Substitutions in a minibinder directed at a YlxR domain protein

The target was a YlxR domain-containing protein from Thermoanaerobacteraceae, or possibly one domain of it. The site spanned strands, helices and loops, where many arginines and lysines lay alongside nonpolar methionine and alanine side chains.

Target sequence: MKAKKIPMRMCLGCQEMKPKKELLRIVKKAHSNDIQVDLTGKMSGRGCYICKNIDCLEKALKSKKIERALETSLTEDIIEQMRKEVSNE

Starting minibinder, 92 residues: SIISMLEEVFESIFNGIFDKRVENIALNALRRIEEILRRRKVNPYLAKDIRRSIRRIKGLIDKALEGDKRARVFIIKFAQMLIDGLEEIESQ

Backbone model:
């Protein structure tokens, strides 16, 4: 019996593979333009991943990588929520 | 598992490798995902997203074989969406 491999995902900011649990997931719902921060890891929809630090978030925001990955615009409300999530102490 | 096949593709691309062997692993994984979509009752919106990601990956393979780094990064992006979709199907 082999130990289960840790799930890895690529951060949009730094483009490095990280354990999934260390990353913030951002989801666009499949049939709408609703974008949400996915705290459960189980929300349905198209998702992308960012390291939980401000440097990776700002890099992804500046380069528009989140909007390109999700194929929709970000509102200021969701951007501020993302900033809170990566800055939470 | 299909997820481990896709993760092997990730590790290969991260190490700078995308050759015929890695292509075959990717295509076999995609074929098995398509089979799952035909056999199981899957949320139609989720199935549509999964099929879109499959088409995107297939369209990037030739450039990835030629060494195009951007194509390889996009394959990772869409493959991550496939893994998320498979995990959602298993949680039904």
């Amino acid at each position: 019996m082999k130990a289960k491999k840790i799930p890895m995902r690529m951060c949009l900011g730094c483009q490095e593979m990280k354990p999934k649990k260390e990353l913030l997931r951002i989801v666009k719902k499949a049939h709408s333009n609703d974008i949400q921060v996915d705290l459960t890891g189980k929300m349905s929809g198209r998702g992308c991943y960012i390291c939980k630090n401000i440097d990776c978030l700002e890099k992804a925001l500046k380069s528009k990588k989140i909007e390109r990955a999700l194929e929709t615009s970000l509102t200021e409300d969701i951007i501020e929520q993302m900033r809170k999530e990566v800055s939470n102490e | 598992s299909i997820i481990s096949m896709l993760e092997e593709v990730f590790e290969s691309i991260f190490n700078g490798i995308f050759d015929k062997r890695v292509e075959n692993i990717a295509l076999n994984a995609l074929r098995r995902i398509e089979e799952i979509l035909r056999r199981r009752k899957v949320n139609p919106y989720l199935a549509k997203d999964i099929r879109r990601s499959i088409r995107r990956i297939k369209g990037l393979i030739d450039k990835a074989l030629e060494g195009d780094k951007r194509a390889r990064v996009f394959i990772i992006k869409f493959a991550q969406m496939l893994i998320d979709g498979l995990e959602e199907i298993e949680s039904q």

All structures and binding changes were computed predictions, not measurements. Each variant was built on and compared with the template, the best design up to that point.

1. In binder helix 4, Asp84 was changed to Glu and Glu88 to Asp. Asp84 had formed salt bridges with target Arg9 and Arg25 and a hydrogen bond with Tyr49, while Glu88 had hydrogen-bonded to target Ser44. The resulting binder was predicted to be about as tight as the template, which was retained. Glu84 kept target Arg25 and Tyr49, Asp88 kept Ser44, and Arg9 paired with binder Glu7 instead. Conserving both charges probably made the exchange tolerable.

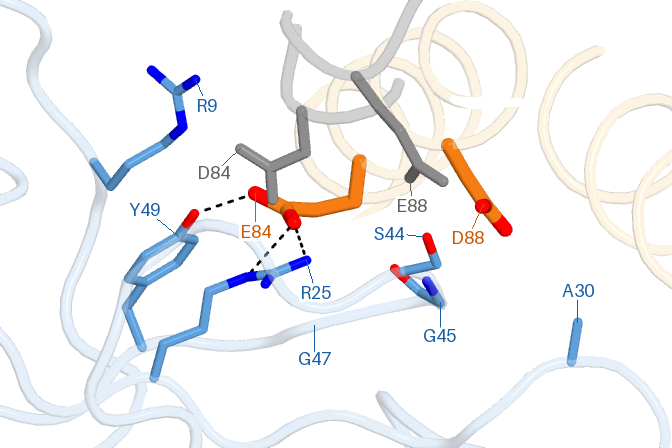
Asp84 to Glu and Glu88 to Asp (old side chains gray, new orange), with target Arg9, Arg25, Ser44 and Tyr49 in blue. Each close-up shows one of several predicted models, with close polar atoms joined by dashes; the discussion ignores those that don't recur across predictions.

2. Arg70, a helix 4 residue without a stable target contact, was changed to Glu. Predicted binding far outperformed the template's, and this variant became the template. Glu70 lay against target Arg68 in a salt bridge, so the reversal likely turned repulsion near a basic patch into attraction.

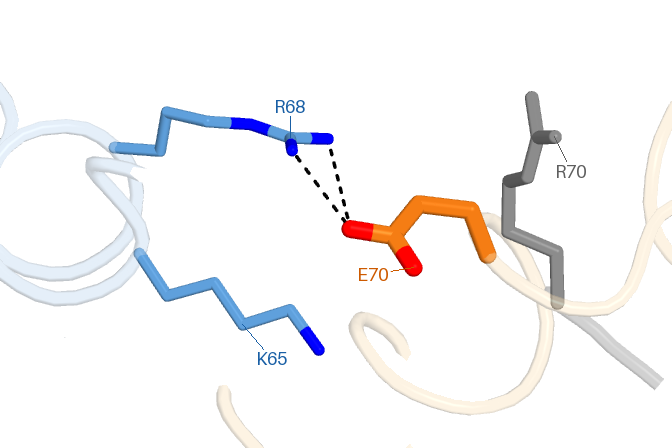
Arg70 to Glu, with target Lys65 and Arg68.

3. Phe14 in helix 1 was changed to Met, and Lys48 in helix 3 to Arg. Phe14 had rested on target Met10 and Met17, while Lys48 had no persistent partner. Set against the template, the variant was a stronger predicted binder, and both substitutions were carried forward. Met14 touched the same methionines, and Arg48 hydrogen-bonded to the backbone of target Ala30. Either that bond or more adaptable packing could account for the gain.

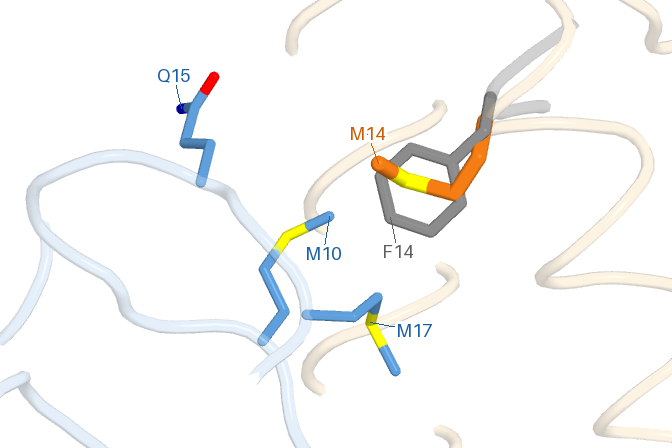
Phe14 to Met, with target Met10, Gln15 and Met17.

4. Phe74 in helix 4, which covered target Lys65, Arg68 and Ala69, was changed to Met. This binder was modelled to engage the target far less tightly than the template and was dropped. Met74 reached only Arg68, suggesting that a slender chain could not replace the ring's broad surface.

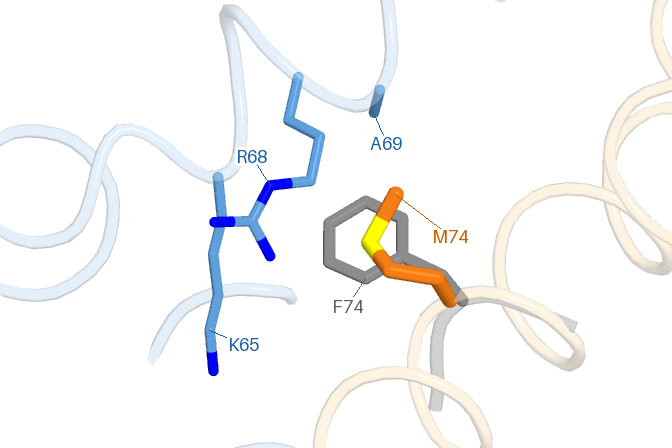
Phe74 to Met, with target Lys65, Arg68 and Ala69.

5. Glu87 in helix 4, salt-bridged to target Arg9 and Lys20, was changed to Lys. The substitution greatly loosened predicted binding and was not kept. The binder could not be placed reliably, plausibly because a positive charge now faced basic residues.

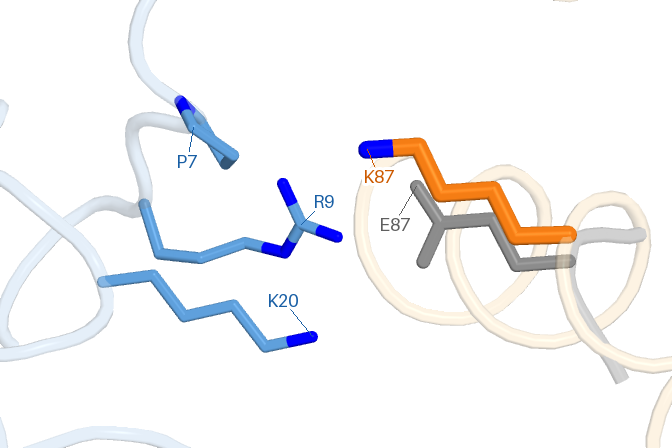
Glu87 to Lys, overlaid on the template's pose, with target Arg9 and Lys20.

6. Asp49 in helix 3, which leaned on target Arg46, was changed to Ser. The result was computed to be about as tight a binder as the template, which stayed unchanged. Ser49 and binder Ser53 both hydrogen-bonded to Arg46, perhaps offsetting the lost negative charge.

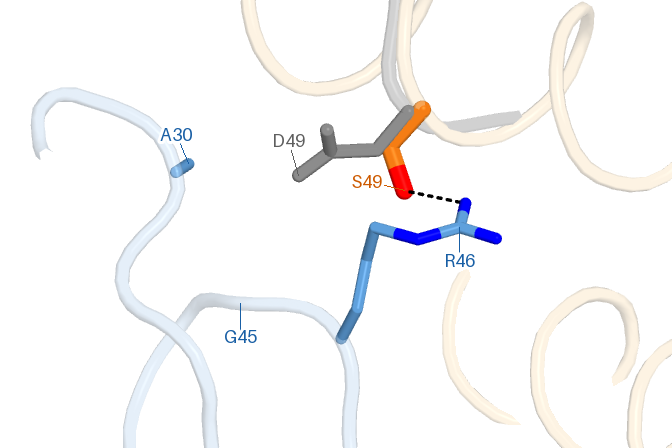
Asp49 to Ser, with target Ala30, Gly45 and Arg46.

7. Tyr45 to Asp, in helix 3, was combined with Phe74 to Met. The tyrosine had lain on target loop residues Ala30 and His31, and the phenylalanine on target Lys65, Arg68 and Ala69. Predicted binding fell far below the template's, and the pair was discarded. Asp45 kept the loop contacts and added a hydrogen bond to His31, while Met74 again reached only Arg68. Given variant 4, Met74 probably sufficed to cause the loss.

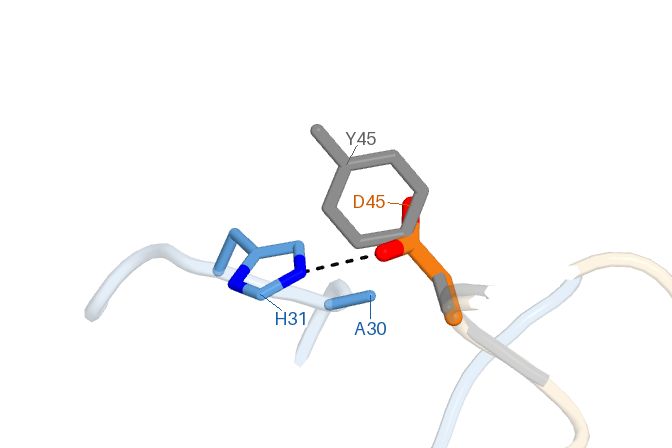
Tyr45 to Asp, with target Ala30 and His31.

8. Ile83 to Val was paired with Asp84 to Glu in helix 4. Ile83 had only grazed target Arg9, whereas Asp84 had bonded to target Arg9, Arg25 and Tyr49. The variant was a weaker predicted binder than the template and was set aside. Glu84 kept those partners, but binder Glu87 lost its salt bridge to target Lys20, and binder Gln80 its packing on target Met10. The pair may have nudged its neighbours out of position, though neither substitution could be singled out.

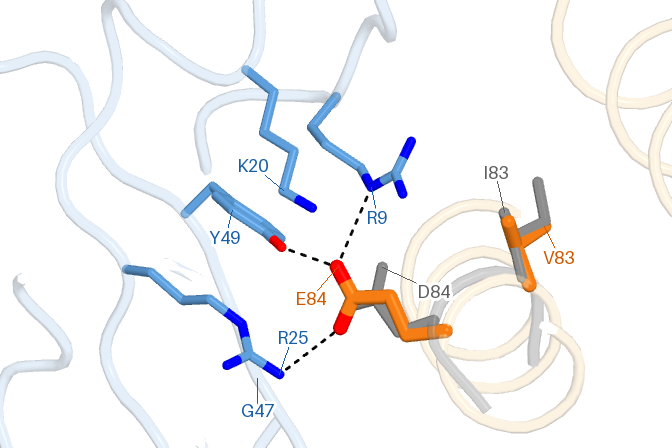
Ile83 to Val and Asp84 to Glu, with target Arg9, Lys20, Arg25 and Tyr49.

9. Asp84, the partner of target Arg9, Arg25 and Tyr49, was changed to Gln. The binder bearing it was expected to engage the target far less tightly, so the template stood. It adopted a different pose, with Gln84 against target Arg46 and hydrogen-bonded to the Gly47 backbone. A neutral amide apparently could not anchor the arginine pair as a carboxylate did.

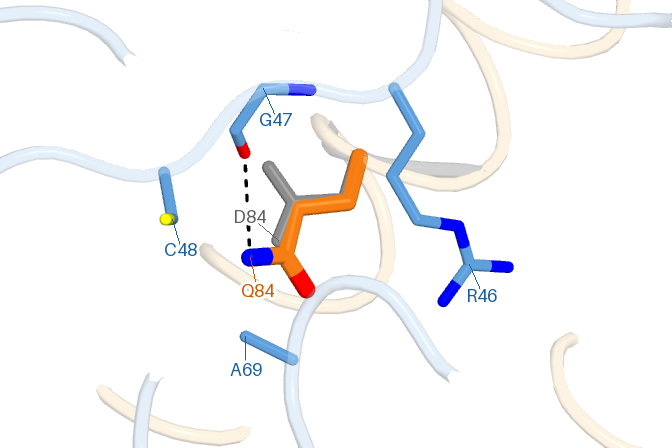
Asp84 to Gln, with the template overlaid on the variant's pose and target Arg46 and Gly47 shown.

10. Glu7 in helix 1 was changed to His, and Phe78 in helix 4 to Gln. Glu7 had paired with target Lys5, and Phe78 had brushed target Arg46, Arg68, Ala69 and Glu71. Together the substitutions sharply loosened modelled binding and were rejected. Both new side chains made only marginal contact, and binder Glu70 lost its salt bridge to target Arg68. Lost charge pairing or poorer support for helix 4 could have been responsible.

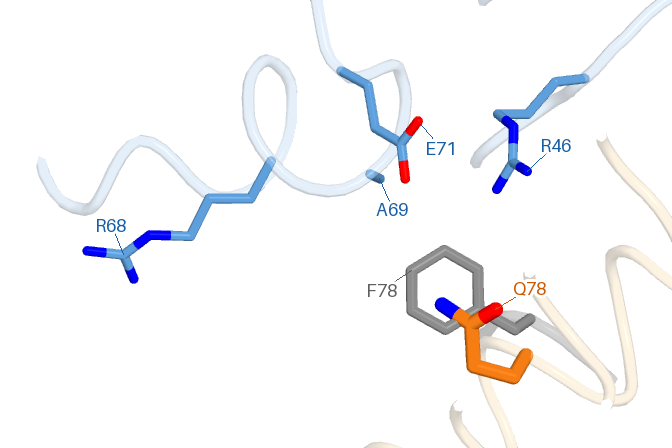
Phe78 to Gln, with target Arg46, Arg68, Ala69 and Glu71.

11. Tyr45, resting on target Ala30 and His31, was changed to Phe. The resulting binder was predicted to be roughly as tight as the template and did not replace it. Phe45 made the same contacts, implying that the hydroxyl contributed little.

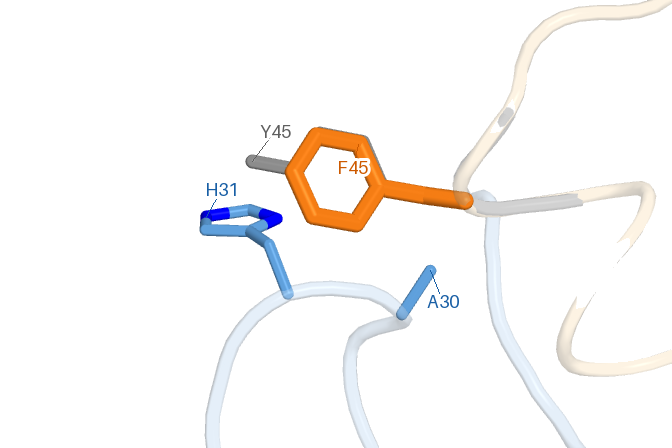
Tyr45 to Phe, with target Ala30 and His31.

12. Glu70 to Asp was combined with Asp84 to Tyr. Glu70 had paired with target Arg68, and Asp84 with target Arg9, Arg25 and Tyr49. Computed binding underperformed the template's by a wide margin, and neither was kept. No dependable pose emerged to explain this. Losing the charge at position 84 was a likely cause, but shortening the acid at 70 may have contributed.

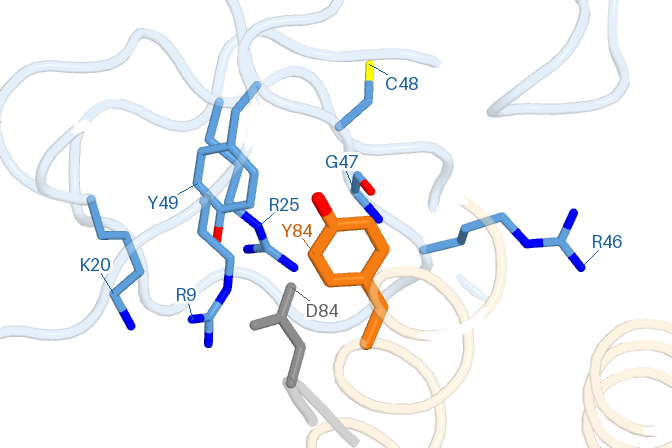
Asp84 to Tyr, with target Arg9, Arg25, Arg46 and Tyr49.

13. Val73 to Leu, in helix 4, was combined with Asp84 to Tyr. Val73 had touched target Gln15, while Asp84 had held target Arg9, Arg25 and Tyr49. Against the template, the variant was a far weaker predicted binder and was dropped. Its placement was also uncertain. The bulky, neutral Tyr84 shared with variant 12 was the likelier cause, although it was never tested alone.

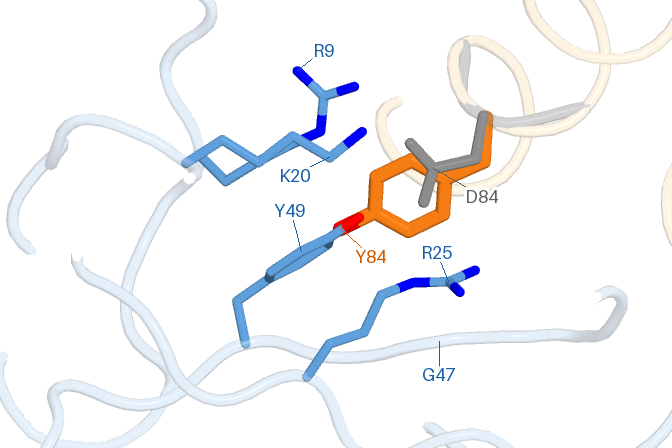
Asp84 to Tyr, overlaid on the template's pose, with target Arg9, Arg25 and Tyr49.

14. Ser53 to Arg, in helix 3, was paired with Ile83 to Val. The original residues had lightly touched target Arg46 and Arg9, respectively. This binder was predicted to engage the target far less tightly, and the template remained. Arg53 formed a salt bridge with target Glu71 but pressed against the like-charged Arg46. Repulsion may have outweighed the new bridge, though Val83, still grazing Arg9, had also appeared in the weaker variant 8.

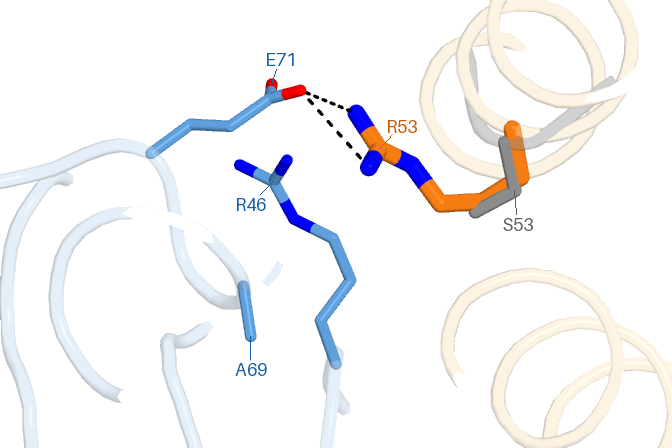
Ser53 to Arg, with target Arg46, Ala69 and Glu71.

15. Gln80 in helix 4 was changed to Ile. It had packed against target Arg9 and Met10 and hydrogen-bonded to the Met10 backbone. The substitution greatly loosened predicted binding and was discarded. Ile80 kept the packing and added target Tyr49, but this apparently could not repay the loss of the backbone hydrogen bond.

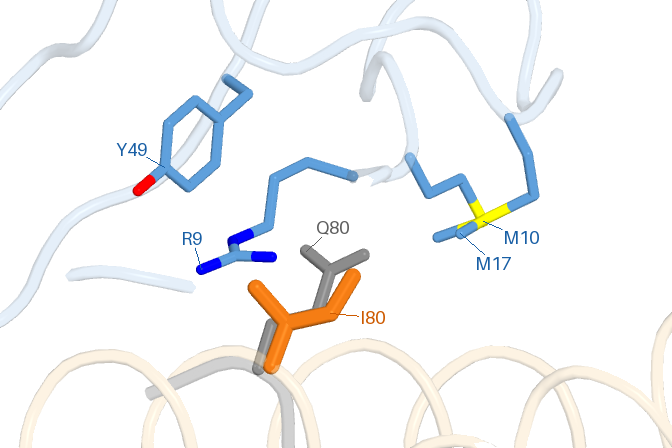
Gln80 to Ile, with target Arg9, Met10 and Tyr49.

16. Phe74, lying across target Lys65, Arg68 and Ala69, was changed to Gln. Modelled binding fell far short of the template's, so Phe74 stayed. Gln74 made no lasting target contact. Together with the methionine result, this suggested that the patch favored a large, flat, nonpolar side chain.

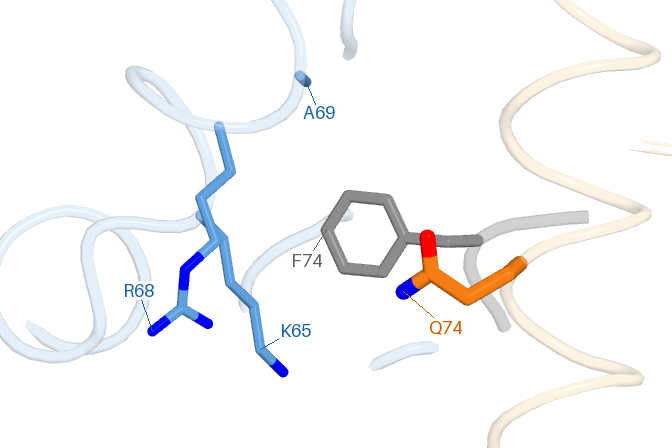
Phe74 to Gln, with target Lys65, Arg68 and Ala69.

17. Lys77 in helix 4, which contacted target Leu12, was changed to Val. The variant was a far stronger predicted binder than the template and replaced it. Val77 settled against target Ala69, binder Glu70 gained a salt bridge to target Lys65, and binder Val73 reached target Met10 as binder Met14 left it. A compact nonpolar residue probably fitted better here, while also removing a positive charge from beside a basic surface.

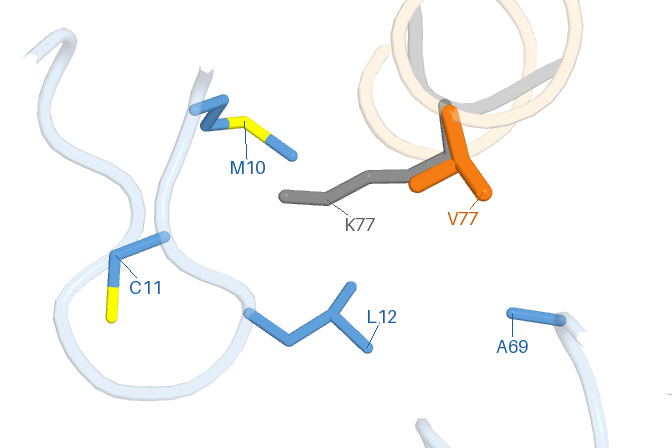
Lys77 to Val, with target Met10, Leu12 and Ala69.

18. Met81 in helix 4, packed against target Arg46 and Ala69, was changed to Gln. The resulting binder was predicted to be about as tight as the template, which was retained. Gln81 stayed against Arg46 and hydrogen-bonded to the backbone of target Gly47 and Ala69, seemingly an even trade of nonpolar packing for polar bonds.

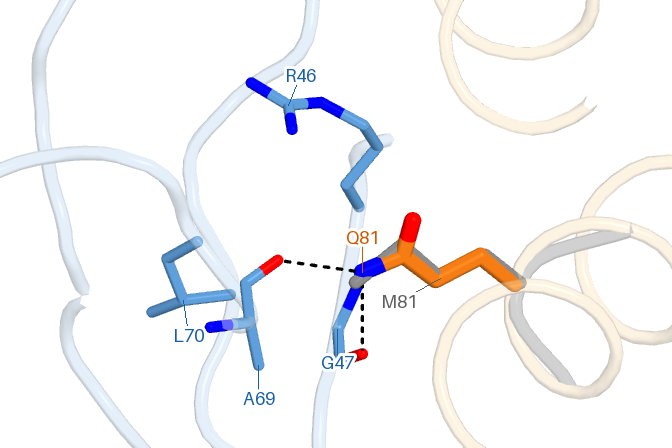
Met81 to Gln, with target Arg46, Gly47 and Ala69.

The best design overall was variant 17, carrying Phe14 to Met, Lys48 to Arg, Arg70 to Glu and Lys77 to Val. It was predicted to bind far more strongly than the starting design, with a confidently modelled interface.

Final sequence: SIISMLEEVFESIMNGIFDKRVENIALNALRRIEEILRRRKVNPYLARDIRRSIRRIKGLIDKALEGDKEARVFIIVFAQMLIDGLEEIESQ

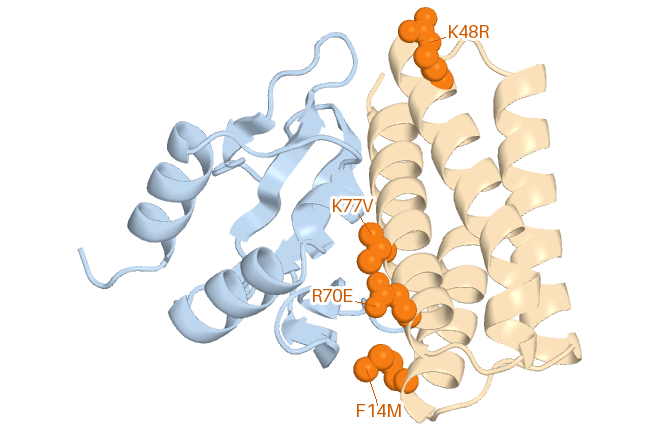
The final complex, with the target pale blue, the binder pale orange and side chains that differ from the start as orange spheres.

The predictions favored an interface carried by binder helix 4, with acids facing the target's basic residues: Glu70 for Lys65 and Arg68, Asp84 for Arg9 and Arg25, and Glu87 for Arg9 and Lys20. Between these acids, they favored an aromatic ring at binder position 74, a small nonpolar residue at 77, and a glutamine at 80 to hydrogen-bond with the target backbone. Met14 and Arg48 were supported only as a pair. Phe at 45, Ser at 49 and Gln at 81 were tolerated, as was Glu at 84 in one of its two pairings.

The predictions argued against a neutral residue at binder position 84, a positive charge at 70, 77 or 87, and loss of the ring at 74 or the hydrogen bond at 80. Less certainly, since each came with a second substitution, they also disfavored Arg at 53, Val at 83, His at 7 and Gln at 78.